Editing a nanobody against a cupin domain

The target is a cupin domain from Alphaproteobacteria: MRAADRSAIGSAESGLSEELLSPGLTGGFEMIRSVFAPGAESEGLRPARESEHGGVVISGTLILTIGARRFELGTGDSFQFAGQPYAWKNPGEIPTEVIWIVAPPVY

The starting nanobody, numbered sequentially rather than by an antibody scheme, is: QVQLVESGGGLVQAGGSLRLSCAASGRTSRIRQMGWFRQAPGKEREFVAAISGFLGGKYYADSVKGRFTISRDNAKNTVYLQMNSLKPEDTAVYYCAAALRLTNTFRPEEFDYWGQGTQVTVSS

Modelled complex:
């Protein structure tokens, strides 16, 4: 799917913007571009799901808490986890962009 | 296969508050996004707010930003719309909607399931 074919209106007041990059709904995984405003954080721990999550930080910094472990991820760093509650935060002063993968795409 | 049931509508004076609820049941595991639309008499159905099932992104129409807050109780598959500082122009039937894919366009055709609607009336 070409970038120009994706539509976006409005902005996330939670400090998180999400854009589906996958061209369709029939694949075994989905690619989501997630942009985290400075200081944005999840509303507590997000519940564990059966899906596997993975991603790479394209720019900025992301704090990712997976279960009881905390990771500080910078540009170029990657992550992968499954079956654990998690939380996210942008501790920095610039937006953080992540390409986030979930498989299967059940949130 | 997904049923959406709204509640919490009613009559309120301008400046007041209401909290709408939308309970989802059925095959809810495929829902990627839930939200609220509204339709005033003689107008097209318009987007109000949405919340992502993925990372919890929250999206608002410009006309409600700062006054309405969308939230979700993941354990109950229930989405809420807290409506504060209500104005007569907020008078409408409010519809809960669910989408099988994430979208930032928020057009009604992007949503696959709809509730029956709940009336919100704001008197001056």
């Amino acid at each position: 799917m070409r970038a120009a074919d994706r539509s976006a209106i409005g902005s996330a007041e939670s400090g998180l913007s999400e854009e589906l990059l996958s061209p369709g709904l029939t694949g075994g995984f989905e690619m989501i571009r997630s942009v985290f405003a400075p200081g944005a954080e999840s509303e507590g721990l997000r519940p564990a799901r059966e899906s596997e999550h993975g991603g790479v930080v394209i720019s900025g910094t992301l704090i990712l808490t997976i279960g009881a472990r905390r990771f500080e991820l910078g540009t170029g760093d990657s992550f992968q986890f499954a079956g654990q509650p998690y939380a996210w935060k942008n501790p920095g002063e610039i937006p953080t962009e992540v390409i986030w993968i979930v498989a299967p795409p059940v949130y | 296969q997904v049923q959406l049931v709204e509640s919490g509508g009613g009559l309120v004076q301008a400046g007041g508050s209401l909290r709408l609820s939308c309970a989802a049941s059925g095959r809810t595991s495929r829902i990627r996004q839930m939200g609220w639309f509204r339709q005033a008499p003689g107008k097209e159905r318009e987007f109000v707010a949405a919340i992502s099932g993925f990372l919890g992104g929250k999206y608002y129409a410009d006309s409600v930003k700062g006054r309405f807050t969308i939230s979700r109780d993941n354990a109950k598959n229930t989405v809420y719309l807290q409506m504060n500082s209500l104005k007569p122009e907020d008078t409408a039937v409010y519809y809960c909607a669910a989408a099988l894919r994430l979208t930032n366009t928020f057009r009604p055709e992007e949503f696959d399931y709809w509730g029956q609607g709940t009336q919100v009336t704001v008197s001056s």

All structures and binding outcomes here are computed predictions, with no experiment behind them.

1. Is F54->K in the binder's CDR2 expected to raise or lower affinity? It is expected to lower it sharply. F54 rests against the target's I32, W100, V102 and Y107, and with lysine there the nanobody cannot be placed reliably. A charged side chain is probably a poor match for such a greasy patch. The starting design remains the baseline.

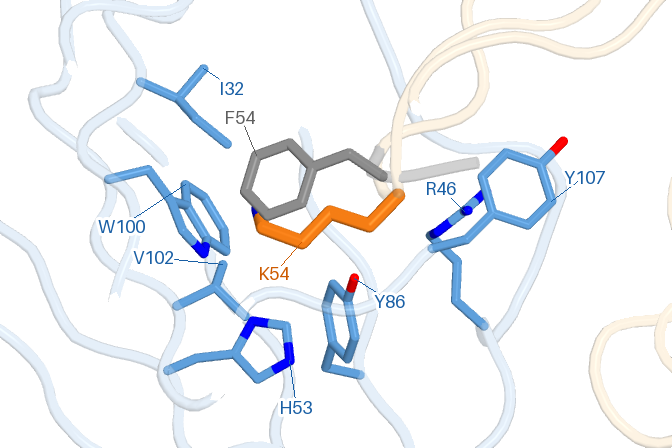
F54->K near target I32, W100, V102 and Y107, with the old side chain in gray, the new one in orange and target residues in blue. In every panel, a dashed line is a polar contact in that particular model; the description keeps to bonds found in a majority of the models.

2. Do G57->A and Y59->E, both in CDR2, help predicted binding, hurt it or leave it alone? They help a great deal, and the pair becomes the baseline. A57 keeps the backbone hydrogen bond to target E18 and adds packing against I9, L16 and E18. E59 trades the tyrosine's contacts with target A12 and E18 for contact with I9 and a hydrogen bond to the G10 backbone. Alanine's methyl group may fill a gap, but the whole pose shifts, and neither edit can be credited alone.

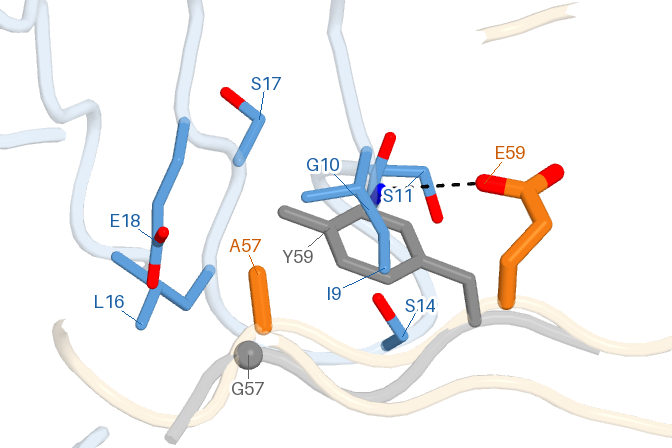
G57->A and Y59->E beside target I9, G10, L16 and E18.

3. Does L55->Y in CDR2 make a better, worse or equivalent binder? A far worse one is predicted, so leucine stays. L55 lies against target F36 and W100 while its backbone bonds to E18. The tyrosine variant finds no convincing way to bind, perhaps because its rigid ring and polar tip fit badly among those aromatic side chains.

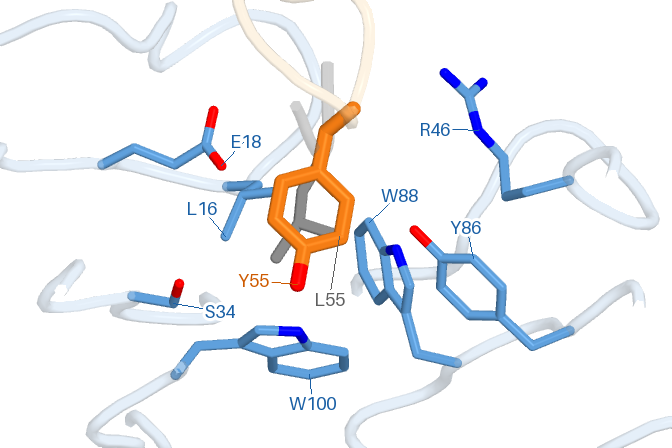
L55->Y among target E18, Y86, W88 and W100.

4. What would you anticipate from R32->Y in CDR1? The prediction is an improvement, and the edit joins the baseline. Arginine's salt bridge to target E30 gives way to a hydrogen bond from tyrosine to E18, while contact with Y107 persists. Binder L55 also gains a backbone hydrogen bond to target W88. Tyrosine plausibly suits this spot by offering both a ring for packing and a hydroxyl for the carboxylate.

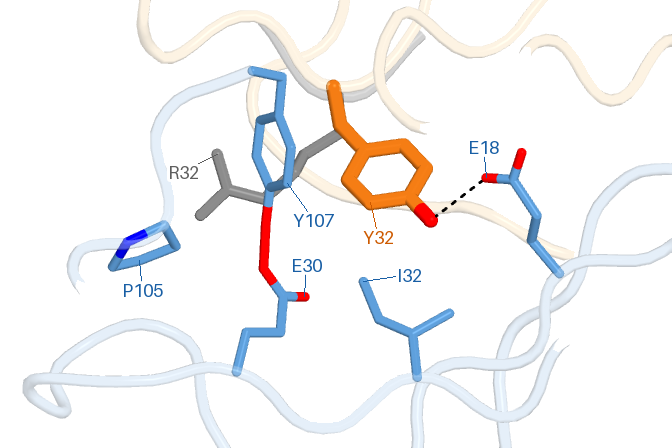
R32->Y with target E18, E30 and Y107.

5. After S29->F in CDR1, does predicted binding go down? Yes, it does, and serine is kept. S29 makes a backbone-to-backbone hydrogen bond with target Y107, whereas phenylalanine leans on P104 and P105. Neighboring binder residues pick up contacts, but the bonds from binder Y32 to target E18 and from binder G53 to target R46 disappear. The new packing seems not to repay those losses.

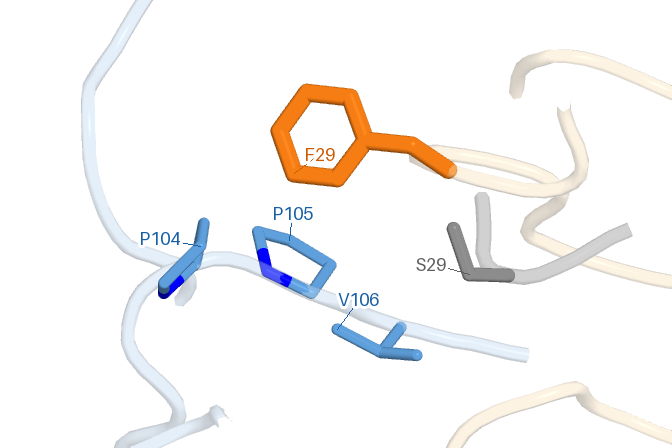
S29->F next to target P104, P105 and V106.

6. Is it true that G56->T in CDR2 would cost some binding? True, and the predicted loss is large, so the baseline holds. G56 bonds to target E18 through its backbone, and the threonine variant yields no trustworthy bound structure. Glycine takes little room and allows backbone angles that a branched residue resists, either of which could matter here.

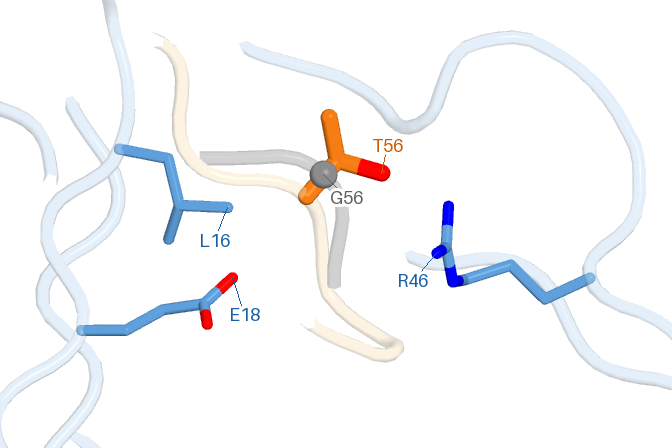
G56->T, with the variant laid onto the earlier design's pose, near target L16, E18 and R46.

7. Are G53->M in CDR2 and L102->I in CDR3 expected to enhance or reduce affinity? They are expected to enhance it, and both enter the baseline. M53 retains glycine's backbone hydrogen bond to target R46. I102 still covers target S7, A8, E19 and L20, though it drops the I9 contact and the bond to S7. Elsewhere, binder S29 meets target V106 and binder N74 bonds to the backbone of target E43. The gain may come from such indirect adjustments, and cannot be assigned to either edit.

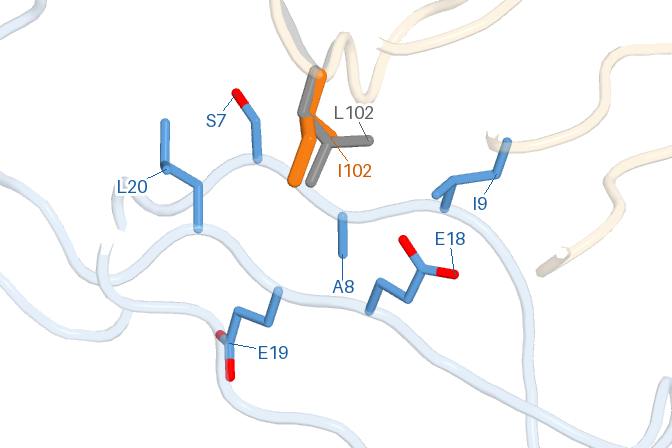
L102->I alongside target S7, A8, E19 and L20.

8. On this baseline, is L55->Y helpful, harmful or neutral? It is very harmful to predicted binding and is discarded. Tyrosine keeps leucine's packing with target E18, F36 and W100 and extends it to L16, S34 and W88. However, the backbone bond to W88 is lost, and binder N74 lets go of target E43 and L45. The larger ring may gain its contacts by nudging the rest of the binder out of place.

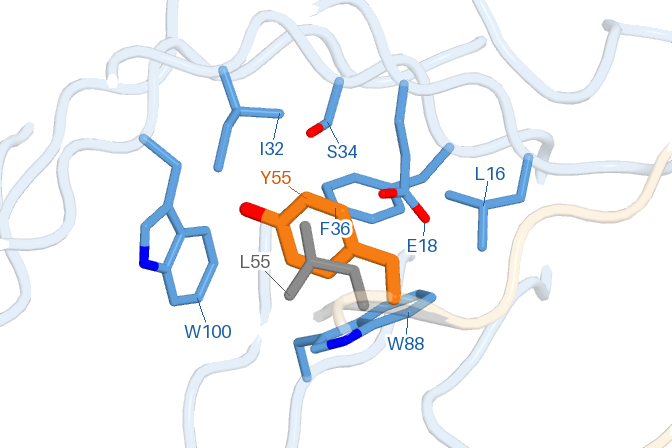
L55->Y surrounded by target L16, S34, F36, W88 and W100.

9. With I31->T in CDR1 and R101->V in CDR3, is the binder better, worse or the same? It is predicted to be worse, and neither edit is kept. Position 31 only grazes target Y107 in either form. Valine still touches target L25 but cannot reproduce arginine's hydrogen bond to that residue's backbone. This loss is a plausible cause, though the paired edits leave it unproven.

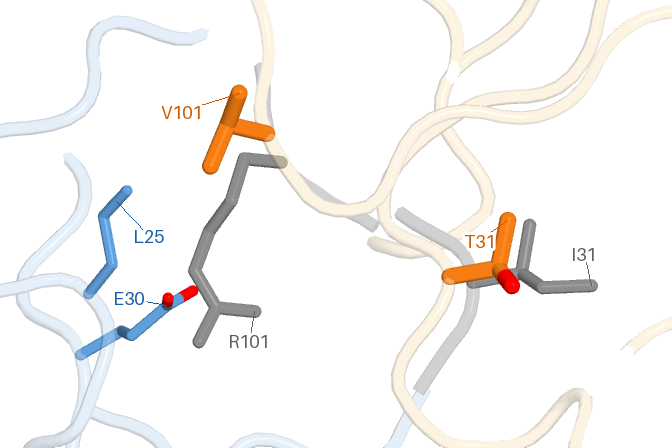
R101->V and I31->T, shown with target L25 and E30.

10. If you tried R101->Y and T103->V in CDR3, what would happen to binding? A steep decline is predicted, leaving the baseline unchanged. Tyrosine preserves contact with target L25 but loses the bond to its backbone, while position 103 remains at the fringe of target S7 and A8. Arginine's hydrogen bond again looks useful, although the contacts do not explain so large a drop.

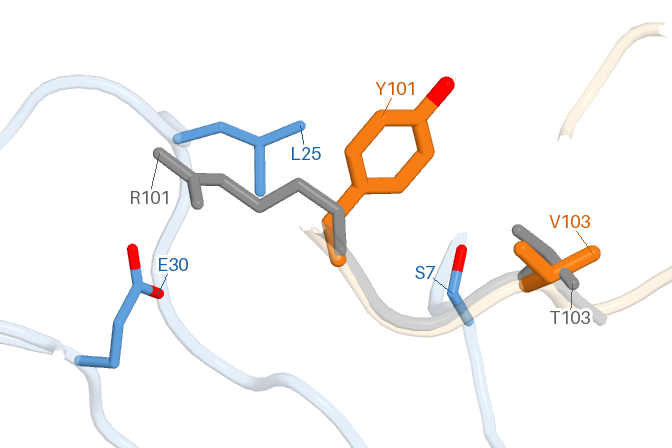
R101->Y and T103->V near target S7, L25 and E30.

11. Does binding fall after Y32->I in CDR1 and L55->V in CDR2? Yes, predicted binding falls a long way, and both edits are dropped. Isoleucine still meets the target's I32 and Y107 but has no hydroxyl to offer E18. The shorter valine loses leucine's contact with target W100 and the backbone bond to W88. New polar contacts from binder R30, including a salt bridge to target E30, apparently fail to compensate.

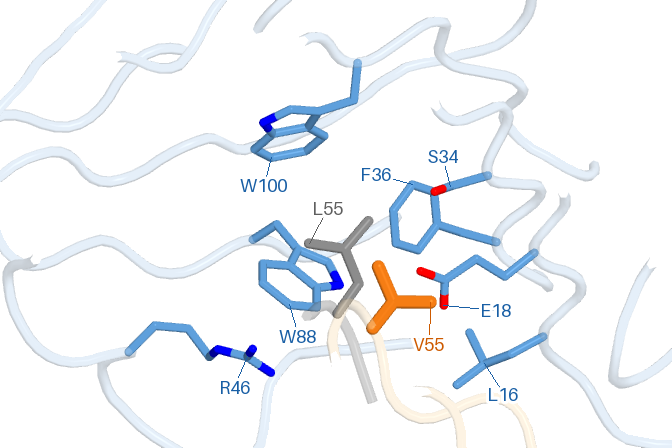
L55->V with target E18, F36, W88 and W100.

12. True or false: would Y32->I alone give up some binding? True, binding is predicted to weaken, so tyrosine stays. Isoleucine holds on to target Y107 but loses the hydrogen bond to E18 and the packing with the target's own I32. The decline is milder than in trial 11, which suggests that L55->V adds damage of its own there.

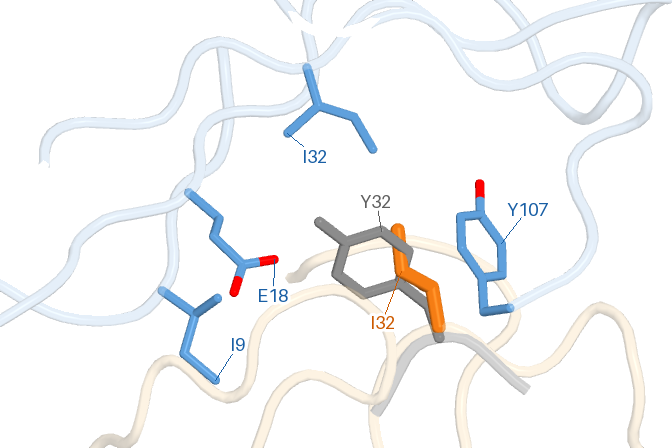
Binder edit Y32->I beside target E18, I32 and Y107.

13. Should S29->R and Y32->A, both in CDR1, strengthen or weaken affinity? They are expected to weaken it greatly and are not carried forward. R29 maintains serine's contact with target V106 and its backbone bond to Y107. Alanine, by contrast, loses target E18 and I32 and scarcely reaches Y107. Removing the tyrosine is the likelier cause, although neither edit is tested separately.

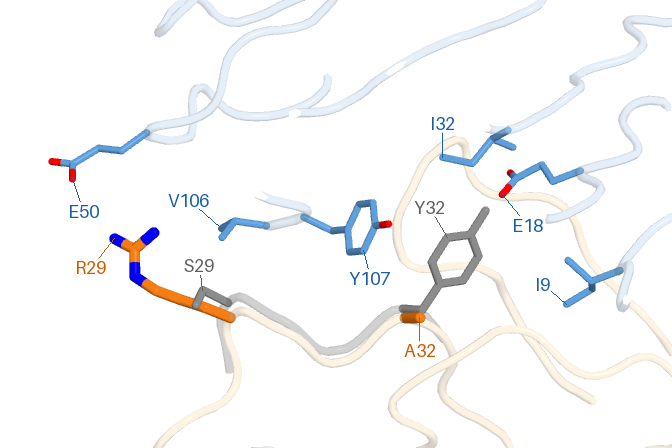
S29->R and Y32->A near target E18, I32, V106 and Y107.

14. Does F54->K help, hurt or make no difference on the current baseline? It hurts predicted binding badly, and phenylalanine is retained. F54 now nestles among target I32, H53, W100, V102 and Y107, and lysine again leaves the complex without a dependable arrangement. The gains made elsewhere appear unable to replace this hydrophobic anchor.

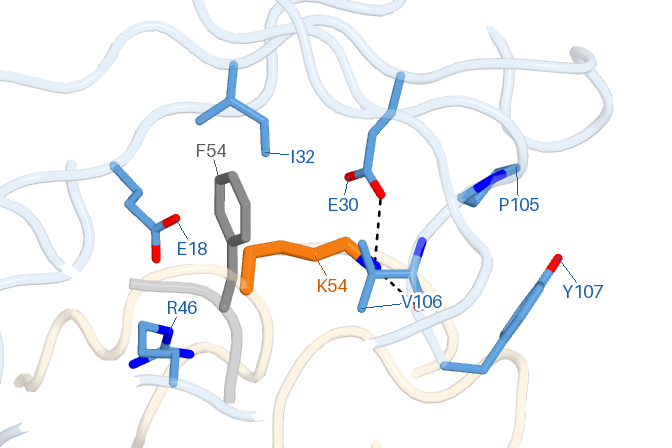
F54->K beside target I32, R46 and Y107.

15. Do Y32->R in CDR1 and M53->L in CDR2 give a stronger, weaker or equivalent binder? A weaker one is predicted, so the baseline stands. Arginine restores the salt bridge to target E30 at the expense of the E18 bond and I32 contact. L53 bonds through its backbone to target R46 just as methionine does. The result agrees with the preference for tyrosine in trial 4, though position 53 may contribute.

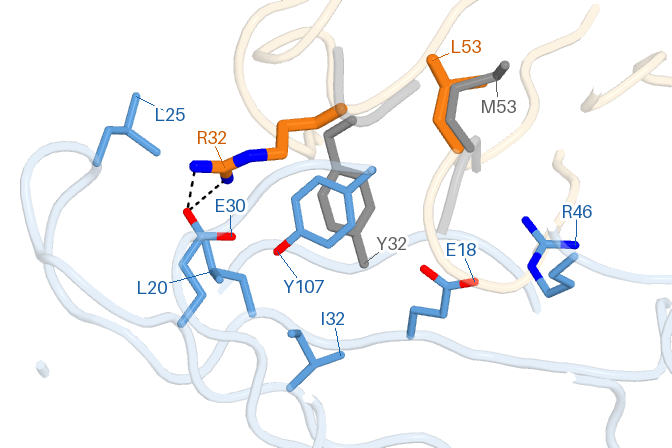
Y32->R and M53->L with target E18, E30, R46 and Y107.

16. What outcome would you expect from I51->T and L55->F in CDR2? A large decline in binding is predicted, and neither edit is adopted. Position 51 only brushes target I9 before and after. Phenylalanine spreads onto target L16, S34 and Y86, yet the backbone bond to W88 goes, as does the salt bridge from binder K58 to target E43. The resemblance to trial 8 points to excess bulk at 55, without ruling out an effect of I51->T.

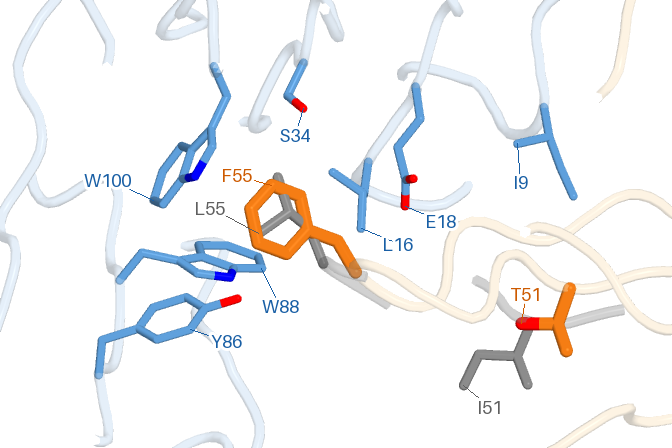
L55->F and I51->T among target I9, L16, S34, Y86 and W88.

The best design overall comes from trial 7 and carries R32->Y, G53->M, G57->A, Y59->E and L102->I. It is predicted to bind far better than the start, with a confidently modelled interface: QVQLVESGGGLVQAGGSLRLSCAASGRTSRIYQMGWFRQAPGKEREFVAAISMFLGAKEYADSVKGRFTISRDNAKNTVYLQMNSLKPEDTAVYYCAAALRITNTFRPEEFDYWGQGTQVTVSS

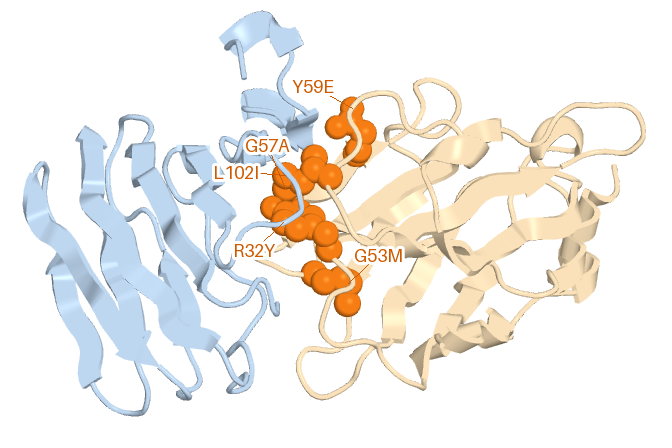
The final complex, with the target in pale blue, the binder in pale orange and side chains that differ from the start as orange spheres.

The predictions favor a binder centered on a closely fitting CDR2. F54 supplies a hydrophobic ring for the patch around target I32, W100 and V102, and L55 supplies a medium-sized aliphatic side chain for target F36 and W100. Target E18 is the polar hub, forming hydrogen bonds with binder Y32, S52 and the backbone of residues 55 to 57. Glycine is favored at 56, and in CDR1 so are tyrosine at 32 and serine over phenylalanine at 29.

Binder A57 with E59, and M53 with I102, are favored as pairs, with their individual shares unknown. In CDR3, I102 provides aliphatic packing near target A8 and L20, and R101 probably earns its place as a long hydrogen-bond donor that reaches the backbone of target L25.

The predictions argue against lysine at 54, an aromatic ring or the shorter valine at 55, threonine at 56, and replacements at 32 that abandon target E18. Extra packing alone is a poor guide: the favored designs fit the hydrophobic patch while preserving the hydrogen bonds around it.